# An antibody Fv against the Methylopumilus anti-sigma regulatory factor

The site on the anti-sigma regulatory factor from Methylopumilus posed a problem of mixed chemistry. Its exposed strands carried lysines and glutamates among nonpolar side chains, with a partly charged helix alongside. A binder had to cover the nonpolar patches while leaving the polar groups either a partner or access to water.

Target sequence: MGLNNMNALKINLTKNISDLTILVTKLEQFFQENNTPSISMPMTLILEELYTNTITHGASDGRDVFIEINLGIDKDELIMTYKDNGIPFNVLELPEPDLNASIENREVGGLGVHYVKALTDSVEYEYVEKHNVLKMKKKLSG

Starting Fv: VH: QVQLVQSGAEVKKPGASVKVSCKAFGYTFTRYTIHWVRQAPGQGLEWVGWIFPYFDVTNYAQKFQGRVTMTRDTSISTAYMELSRLRSDDTAVYYCARENLGSPGLDIWGQGTMVTVSS VL: DIQMTQSPSSVSASVGDRVTIACRASESIRNMLNWYQQRPGKAPQLLIYAASNLESGVPSRFSGSGSGTDFTLTINSLQPEDFATYYCQQNYDDPYTFGGGTKLEIK

The two are predicted to dock like this:
């Protein structure tokens, strides 16, 4: 029986869209094992939108793109980092989406900005050492 | 320039513990996962686990669970691996290595630390 | 755990030869396979990442191919410095696992 550290999760993804299944499955297990299943869906929505944004924008020059997601729970705070090696792109600079517009009329990635702002307590972006790094924090209700 | 430098060789008796250090130079230590990999004399490579220095979080191979502890001190850019209740089949060279997302793999390795366990 | 099976376990070849080393994963790992070279008494060095991408500074006589479960490292026109042990390794899922190694010896 392989037991991992229940307070941390690392997920490696490629630009292959079927990797979303890996993301969803691992997040559900992580939050269930940490007795915080209620935040699984909100955090999954954020990470799915960020991943979709990376595939759409980060590989536009044909480069191979890789994604590393790290989650950690320290007492009552969730810290998430989303890191990719794509073209520099700050998702936080996208305009907020018009949620009344149909899905086909929205810019790809605009929902990610909405979800991050609505569902986390803080977010920071930087481009360093050839990586886009988005750091997010969420206080967990005790 | 970018390098990982490990502590020196150790000779231990069965039942003791060993703590190996791995100091990072030339890059931002907290942004990369550090893996520990060992190699018994004449044998292949065996993954021990990783630490993500930004958080104090780790994942270990099942066979080491309960005997290994990985820690770090971000103020001196140093990762540590401690292995307890040593036995003769823990005799190996222990490597630390950095995982780089841009060329995903273990792109920088320490020079290795020989740990010999003998009675 | 994802098992990595590497073949052959050893190969004897001459300078100038073309050598091919195989690696098979027990389940699909996409393209998340890396190749390492280890010279005696030295740490491993990354050669190939993501199945087919050369790490910076690696000579173009090295190439990698494959996806899913079957992967190949090819060395064209062997040089004296290429006689070493080669390992494949998957980084798709924990625990990271390595092939058993292929020792390339001078004939």
């Amino acid at each position: 029986m392989g037991l991992n550290n229940m307070n941390a999760l690392k997920i490696n993804l490629t630009k292959n869209i079927s990797d979303l299944t890996i993301l969803v499955t691992k997040l559900e297990q992580f939050f269930q094992e940490n007795n915080t299943p209620s935040i699984s869906m909100p955090m999954t929505l954020i990470l799915e939108e960020l991943y979709t944004n990376t595939i759409t924008h980060g590989a536009s020059d044909g480069r191979d793109v890789f994604i590393e997601i790290n989650l950690g729970i320290d007492k009552d705070e969730l810290i998430m980092t989303y890191k990719d090696n794509g073209i520099p792109f700050n998702v936080l600079e996208l305009p907020e989406p018009d949620l009344n517009a149909s899905i086909e009329n929205r810019e790809v990635g605009g929902l990610g900005v909405h979800y991050v702002k609505a569902l986390t307590d803080s977010v920071e972006y930087e481009y360093v050492e050839k990586h886009n790094v988005l750091k997010m924090k969420k206080k967990l209700s005790g | 320039q970018v390098q990982l430098v490990q502590s020196g060789a150790e000779v231990k008796k069965p039942g003791a513990s060993v703590k190996v250090s791995c100091k990072a130079f030339g890059y931002t230590f907290t942004r990369y996962t550090i893996h520990w990999v060992r190699q018994a004399p004449g044998q292949g490579l065996e993954w021990v686990g990783w630490i993500f220095p930004y958080f104090d979080v780790t994942n270990y191979a099942q066979k080491f669970q309960g005997r290994v502890t990985m820690t770090r001190d971000t103020s001196i850019s140093t990762a540590y691996m401690e292995l307890s209740r040593l036995r003769s089949d823990d005799t190996a060279v222990y490597y630390c290595a950095r995982e780089n997302l841009g060329s995903p793999g273990l792109d920088i390795w320490g020079q290795g630390t020989m740990v010999t366990v003998s009675s | 755990d994802i098992q990595m099976t590497q073949s052959p376990s050893s190969v004897s070849a001459s300078v100038g030869d073309r050598v091919t080393i195989a690696c098979r994963a027990s389940e699909s790992i996409r393209n998340m396979l890396n190749w390492y070279q280890q010279r005696p008494g030295k740490a491993p060095q990354l050669l190939i990442y993501a199945a087919s991408n050369l790490e910076s500074g690696v000579p173009s006589r090295f190439s990698g191919s494959g996806s899913g479960t079957d992967f190949t490292l090819t060395i064209n026109s062997l040089q004296p410095e290429d006689f070493a042990t080669y390992y494949c390794q998957q980084n798709y899922d924990d625990p990271y696992t390595f092939g058993g190694g292929t020792k390339l010896e001078i004939k």

All structures and outcomes were computed rather than measured, and reflect how a predictive model rated each variant's interface. Each mutant was built on and compared with the reference, meaning the best design up to that point. Numbering runs sequentially along each chain, and residues without a heavy-chain or light-chain label belong to the target.

## Heavy-chain loops on the strands

The first mutant combined heavy-chain Tyr54Gln with light-chain Met32Asn. The tyrosine, in CDR-H2, had rested against Thr81 and Lys135 and hydrogen-bonded to that lysine, while the CDR-L1 methionine had only grazed Asn12 and Thr14. The pair ranked far worse than the starting design and was dropped. No reliable binding arrangement emerged, so there were no new contacts to interpret. Exchanging largely nonpolar side chains for amides may have cost packing, but neither mutation could be singled out.

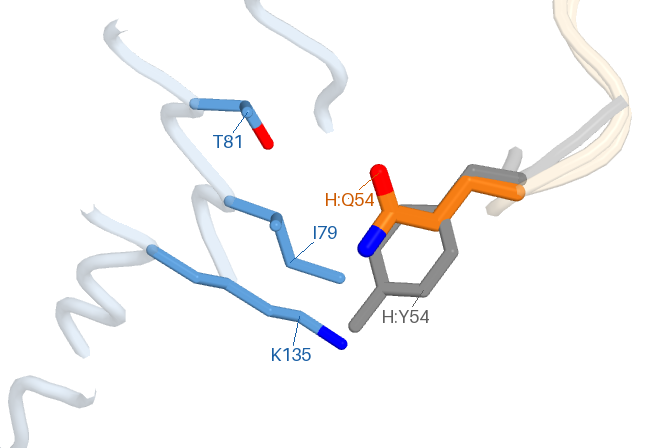
Heavy-chain Tyr54Gln is shown with the old side chain in gray, the new one in orange, and target residues Ile79, Thr81 and Lys135 in blue. Only one of the repeated predictions is pictured each time, with dashes for its possible hydrogen bonds; the text follows the consensus of the predictions, so the two can differ.

Heavy-chain Thr28His changed a CDR-H1 residue that hydrogen-bonded to Glu129 through both backbone and side chain. It was predicted to be neutral and was not kept. Histidine preserved that bonding and added packing against Val128 and Glu129, which suggested that threonine already supplied what mattered here.

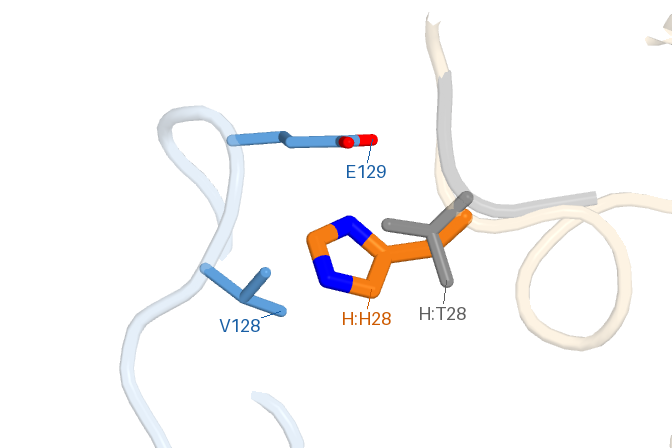
Heavy-chain Thr28His is shown beside target Val128 and Glu129.

In the same loop, heavy-chain Arg31Ile replaced an arginine that formed a salt bridge with Glu126, lay against Val128 and made a backbone hydrogen bond to Lys83. This mutant ranked far better and became the reference. Isoleucine gave up the salt bridge but retained the other contacts. Nearby, heavy-chain Thr28 gained packing against Val128 and heavy-chain Thr33 a hydrogen bond to Glu68. Heavy-chain Tyr54 switched its hydrogen bond from Lys135 to Glu124, and heavy-chain Phe55 lost contact with Asn70 and Leu71. A compact nonpolar side chain probably suited the surface at Val128 better than a long, flexible one, whose salt bridge may scarcely have repaid the cost of shedding water.

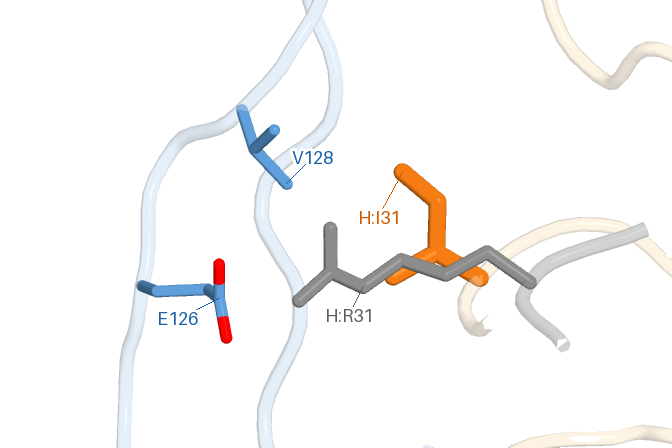
Heavy-chain Arg31Ile is shown with target Glu126 and Val128.

## The light-chain side and accompanying heavy-chain positions

Light-chain Arg30Ile/Asn31Ser altered CDR-L1 where it met the helix. The arginine had hydrogen-bonded to Ser18 and Thr21, paired with Asp19 and leaned on Ile22, whereas the asparagine had only brushed Thr14. The ranking hardly moved, and the reference stood. Isoleucine made marginal contact with Asp19 and Ile22, serine made no lasting contact, and light-chain Met32 gained packing against Leu13. The arginine's polar network was perhaps worth less than it looked, or the other changes offset its loss.

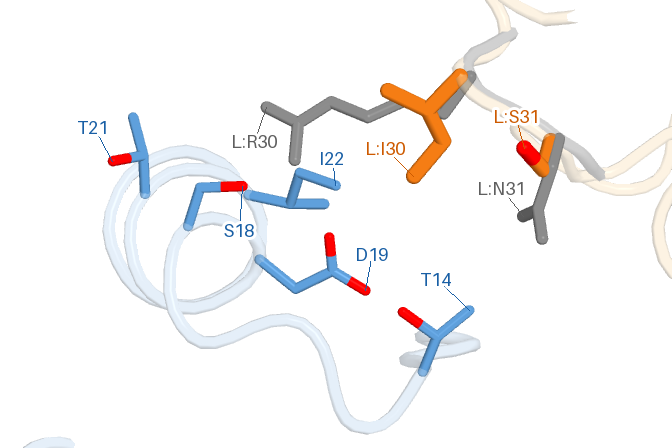
Light-chain Arg30Ile/Asn31Ser is shown with target Thr14, Ser18, Asp19, Thr21 and Ile22.

Light-chain Asn31Ser was then paired with heavy-chain Asp56Gly in CDR-H2. The asparagine lay just within reach of Thr14, and the aspartate had no persistent contact with the target. The combination was predicted to be beneficial, and both mutations entered the reference. Neither new residue engaged the target steadily, so the contacts did not explain the gain. Glycine may have eased the loop's backbone, but it was never tested alone.

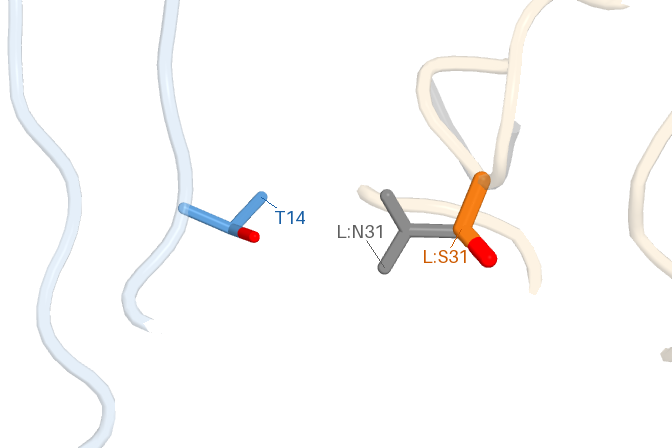
Light-chain Asn31Ser is shown near target Thr14.

Light-chain Pro95Glu replaced a CDR-L3 proline that skimmed Asn4. The mutant ranked worse and was set aside. Glutamate touched Asn4 just as lightly, but light-chain Asp93 lost its salt bridge to Lys26 and heavy-chain Val57 lost contact with Ile79. A new hydrogen bond from light-chain Arg30 to the Ser18 backbone and packing of light-chain Met32 against Leu13 did not compensate. Proline restricts the backbone, and it plausibly held the loop in a shape that presented the nearby aspartate to Lys26.

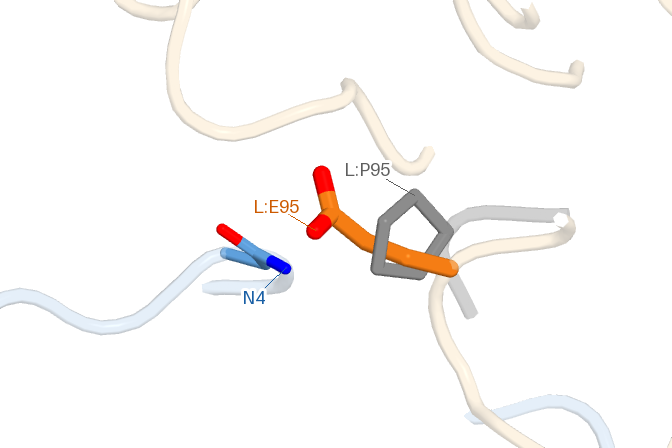
Light-chain Pro95Glu is shown near target Asn4.

Heavy-chain Asn100Tyr and light-chain Tyr96Trp changed both CDR3 loops together. The asparagine had made glancing contact with His131, and the original tyrosine had hydrogen-bonded to Lys10 and Asn12. The prediction was deleterious, so neither was kept. The new heavy-chain tyrosine settled against His131, but the tryptophan scarcely reached Lys10 and Asn12. Asn12 also lost its packing with light-chain Met32 and its bond to the backbone of light-chain Asn91, while heavy-chain Val57 left Ile79. Disruption of the polar network around Asn12 was a likely cause, although the two mutations were not separated.

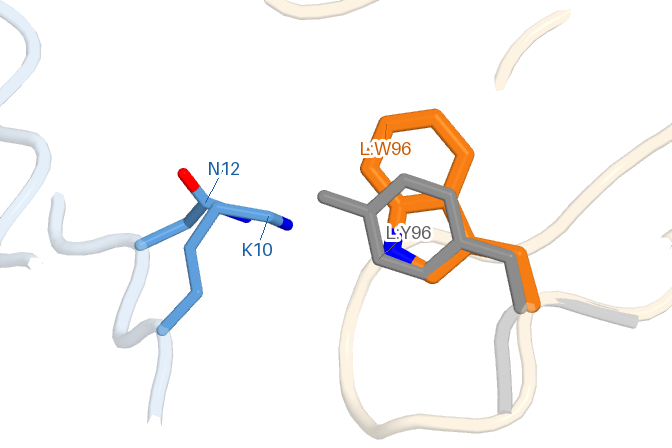
Light-chain Tyr96Trp is shown with target Lys10 and Asn12.

## CDR-H2 and the CDR3 loops

Heavy-chain Val57Gly removed a side chain that sat against Ala8, Gly72 and Ile79. It ranked better and was carried forward. Glycine only grazed Met6 and Ala8, but other residues gained packing: heavy-chain Tyr54 with Ile79, heavy-chain Phe55 with Met6, and heavy-chain Thr33 with Lys10. Contacts of heavy-chain Thr28 with Val128 and light-chain Met32 with Asn12 were lost. Removing the branched side chain probably gave CDR-H2 the room or flexibility to seat its aromatic rings.

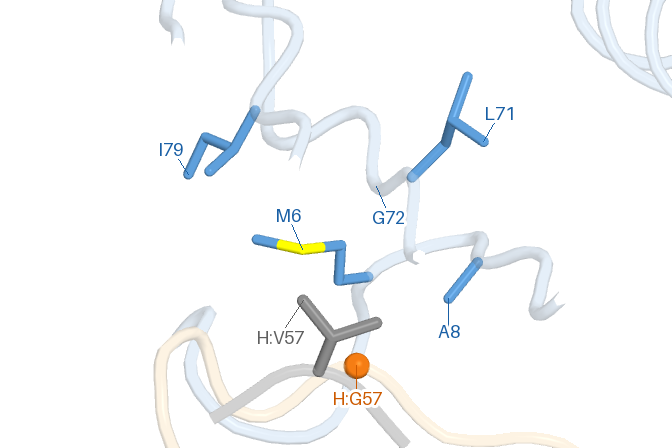
Heavy-chain Val57Gly is shown with target Met6, Ala8, Leu71, Gly72 and Ile79.

Heavy-chain Asn100Trp enlarged the CDR-H3 residue at the fringe of His131. The predicted effect was neutral, and asparagine stayed. Tryptophan lay against His131, and heavy-chain Tyr32 gained packing with Glu129. A large ring thus seemed tolerated but unrewarded, which hinted that light-chain Tyr96Trp had been the costly part of the earlier pair.

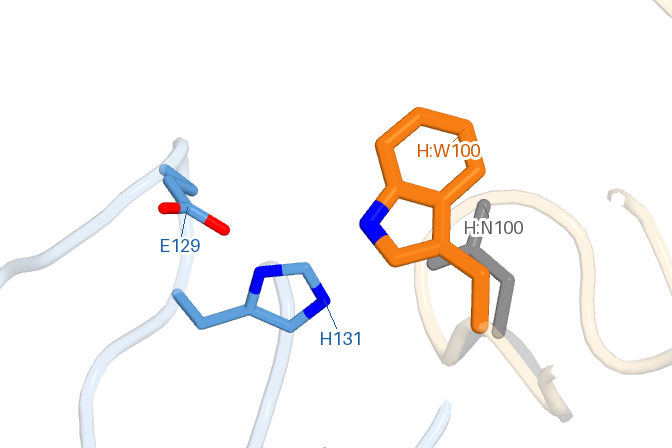
Heavy-chain Asn100Trp is shown beside target Glu129 and His131.

Heavy-chain Phe55Val and light-chain Tyr92Val each shrank an aromatic residue. The phenylalanine had covered Met6, Asn70, Leu71, Gly72 and Ile79, while the tyrosine had rested on Ile22 and made a backbone hydrogen bond to Lys26. The mutant ranked about level with the reference and was not adopted. The heavy-chain valine retained only Ile79, the light-chain valine just reached Lys26, and light-chain Arg30 lost a hydrogen bond to Ser18. New packing of light-chain Met32 against Asn12 and Thr14 may have helped, but the contacts did not readily explain why so much loss was tolerated.

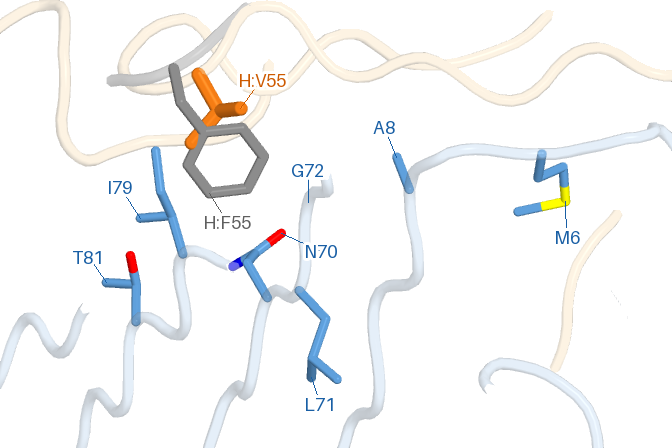
Heavy-chain Phe55Val is shown among target Met6, Ala8, Asn70, Leu71, Gly72, Ile79 and Thr81.

## Around Phe66, Glu129 and Asn70

Light-chain Tyr49Phe removed the hydroxyl from a framework residue lying against Phe66. It was predicted to make no real difference, and the reference was unchanged. Phenylalanine kept the same contact, so the ring apparently sufficed.

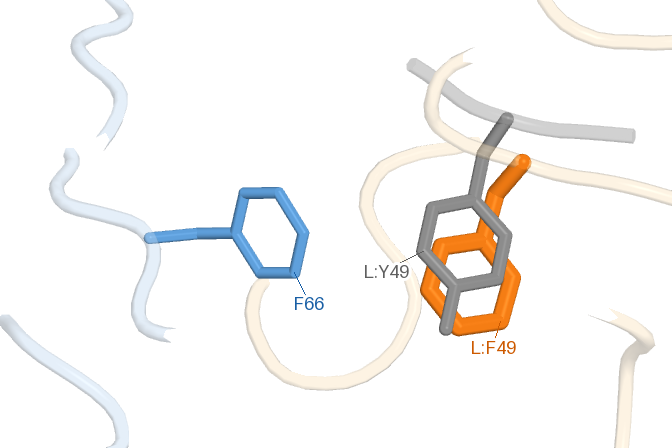
Light-chain Tyr49Phe is shown beside target Phe66.

Heavy-chain Tyr27Phe made the same exchange in CDR-H1, where the tyrosine had only a slight contact with Glu129. The mutant ranked about the same and was not retained. The contact stayed slight, consistent with a hydroxyl that contributed little to the interface.

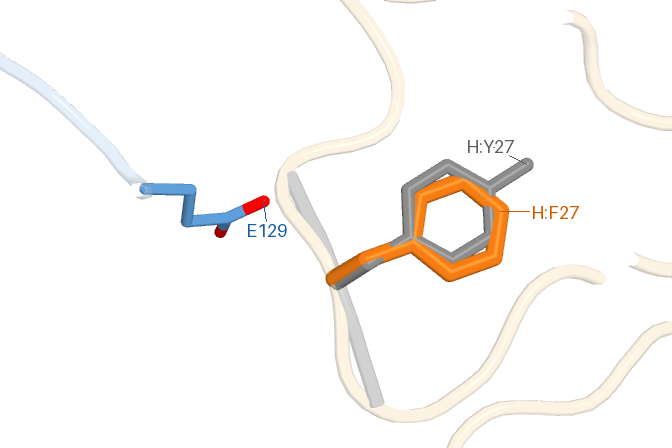
Heavy-chain Tyr27Phe is shown near target Glu129.

Light-chain Asn53Ser shortened a CDR-L2 residue that had hydrogen-bonded to Asp64 in the starting design but merely brushed it in the reference. The prediction was neutral, leaving asparagine in place. Serine brushed Asp64 too, so there was probably little interaction left to lose.

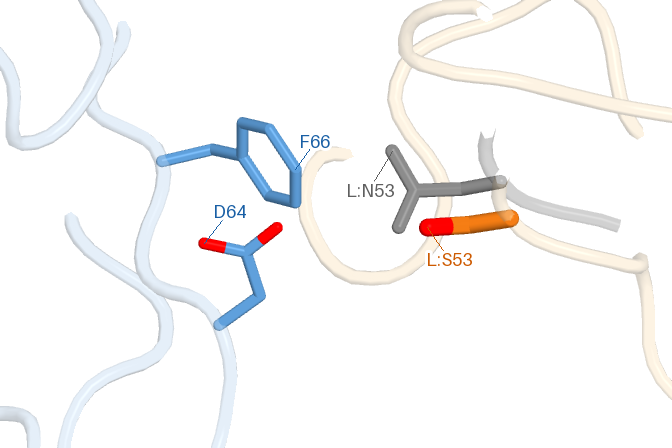
Light-chain Asn53Ser is shown with target Asp64 and Phe66.

Heavy-chain Phe52Ser removed a CDR-H2 ring that lay over Asn70 and Thr81. It ranked neither clearly better nor worse, and the reference held. Serine hardly met Asn70, but heavy-chain Trp50 took up packing there, heavy-chain Tyr54 did so at Thr81, and heavy-chain Thr28 regained Val128. Neighboring aromatics appeared to cover for the missing ring.

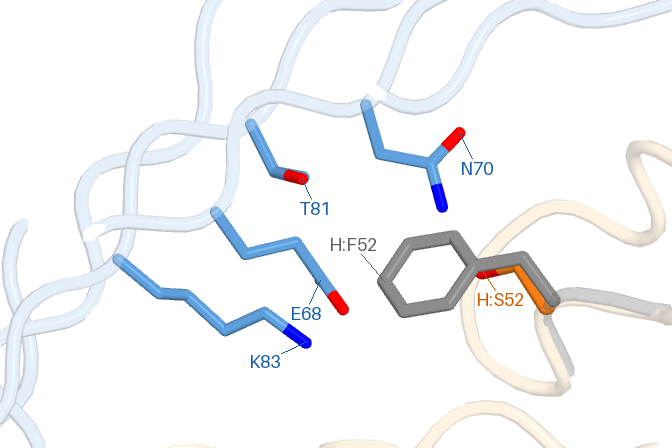
Heavy-chain Phe52Ser is shown with target Glu68, Asn70, Thr81 and Lys83.

## The whole interface

The best design carried heavy-chain Arg31Ile/Asp56Gly/Val57Gly and light-chain Asn31Ser. It ranked far better than the start, and its interface was predicted with confidence.

Final Fv: VH: QVQLVQSGAEVKKPGASVKVSCKAFGYTFTIYTIHWVRQAPGQGLEWVGWIFPYFGGTNYAQKFQGRVTMTRDTSISTAYMELSRLRSDDTAVYYCARENLGSPGLDIWGQGTMVTVSS VL: DIQMTQSPSSVSASVGDRVTIACRASESIRSMLNWYQQRPGKAPQLLIYAASNLESGVPSRFSGSGSGTDFTLTINSLQPEDFATYYCQQNYDDPYTFGGGTKLEIK

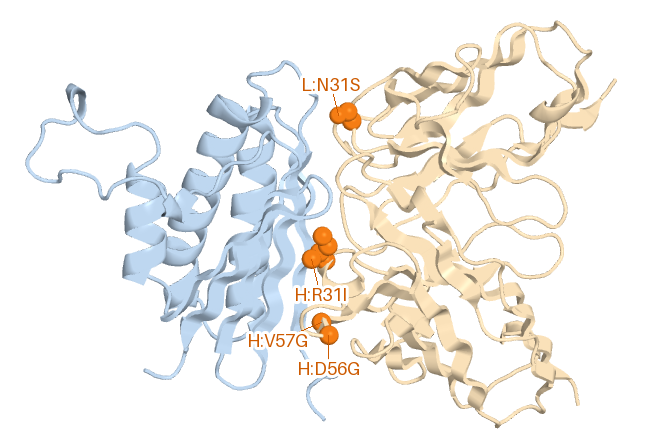
The final complex is shown with the target in pale blue, the binder in pale orange, and side chains that differ from the start as orange spheres.

In this model, heavy-chain Leu101 sat among Phe66, Ile67, Glu68, Lys83, Asp84, Asn85 and His131. Heavy-chain Trp50 covered Ala8 through Lys10, and heavy-chain Glu99 paired with Lys10. These binder residues appeared to carry the center of the interface, although none was mutated.

Around that center, the predictions favored a compact nonpolar isoleucine over arginine at heavy-chain position 31, and glycine over valine at heavy-chain position 57. Heavy-chain Gly56 and light-chain Ser31 were favored as a pair. Extra bulk at heavy-chain positions 28 and 100 earned nothing, and smaller residues were tolerated at heavy-chain position 52 and, jointly, at heavy-chain position 55 and light-chain position 92.

The predictions also favored keeping a rigid proline at light-chain position 95. On the less direct evidence of double mutants, they supported an aromatic at heavy-chain position 54 and a hydrogen-bonding tyrosine at light-chain position 96. The changes to avoid were the paired amide replacements of heavy-chain Tyr54 and light-chain Met32, and those that broke CDR-L3's hydrogen bonds to Lys10 and Asn12 or its salt bridge to Lys26.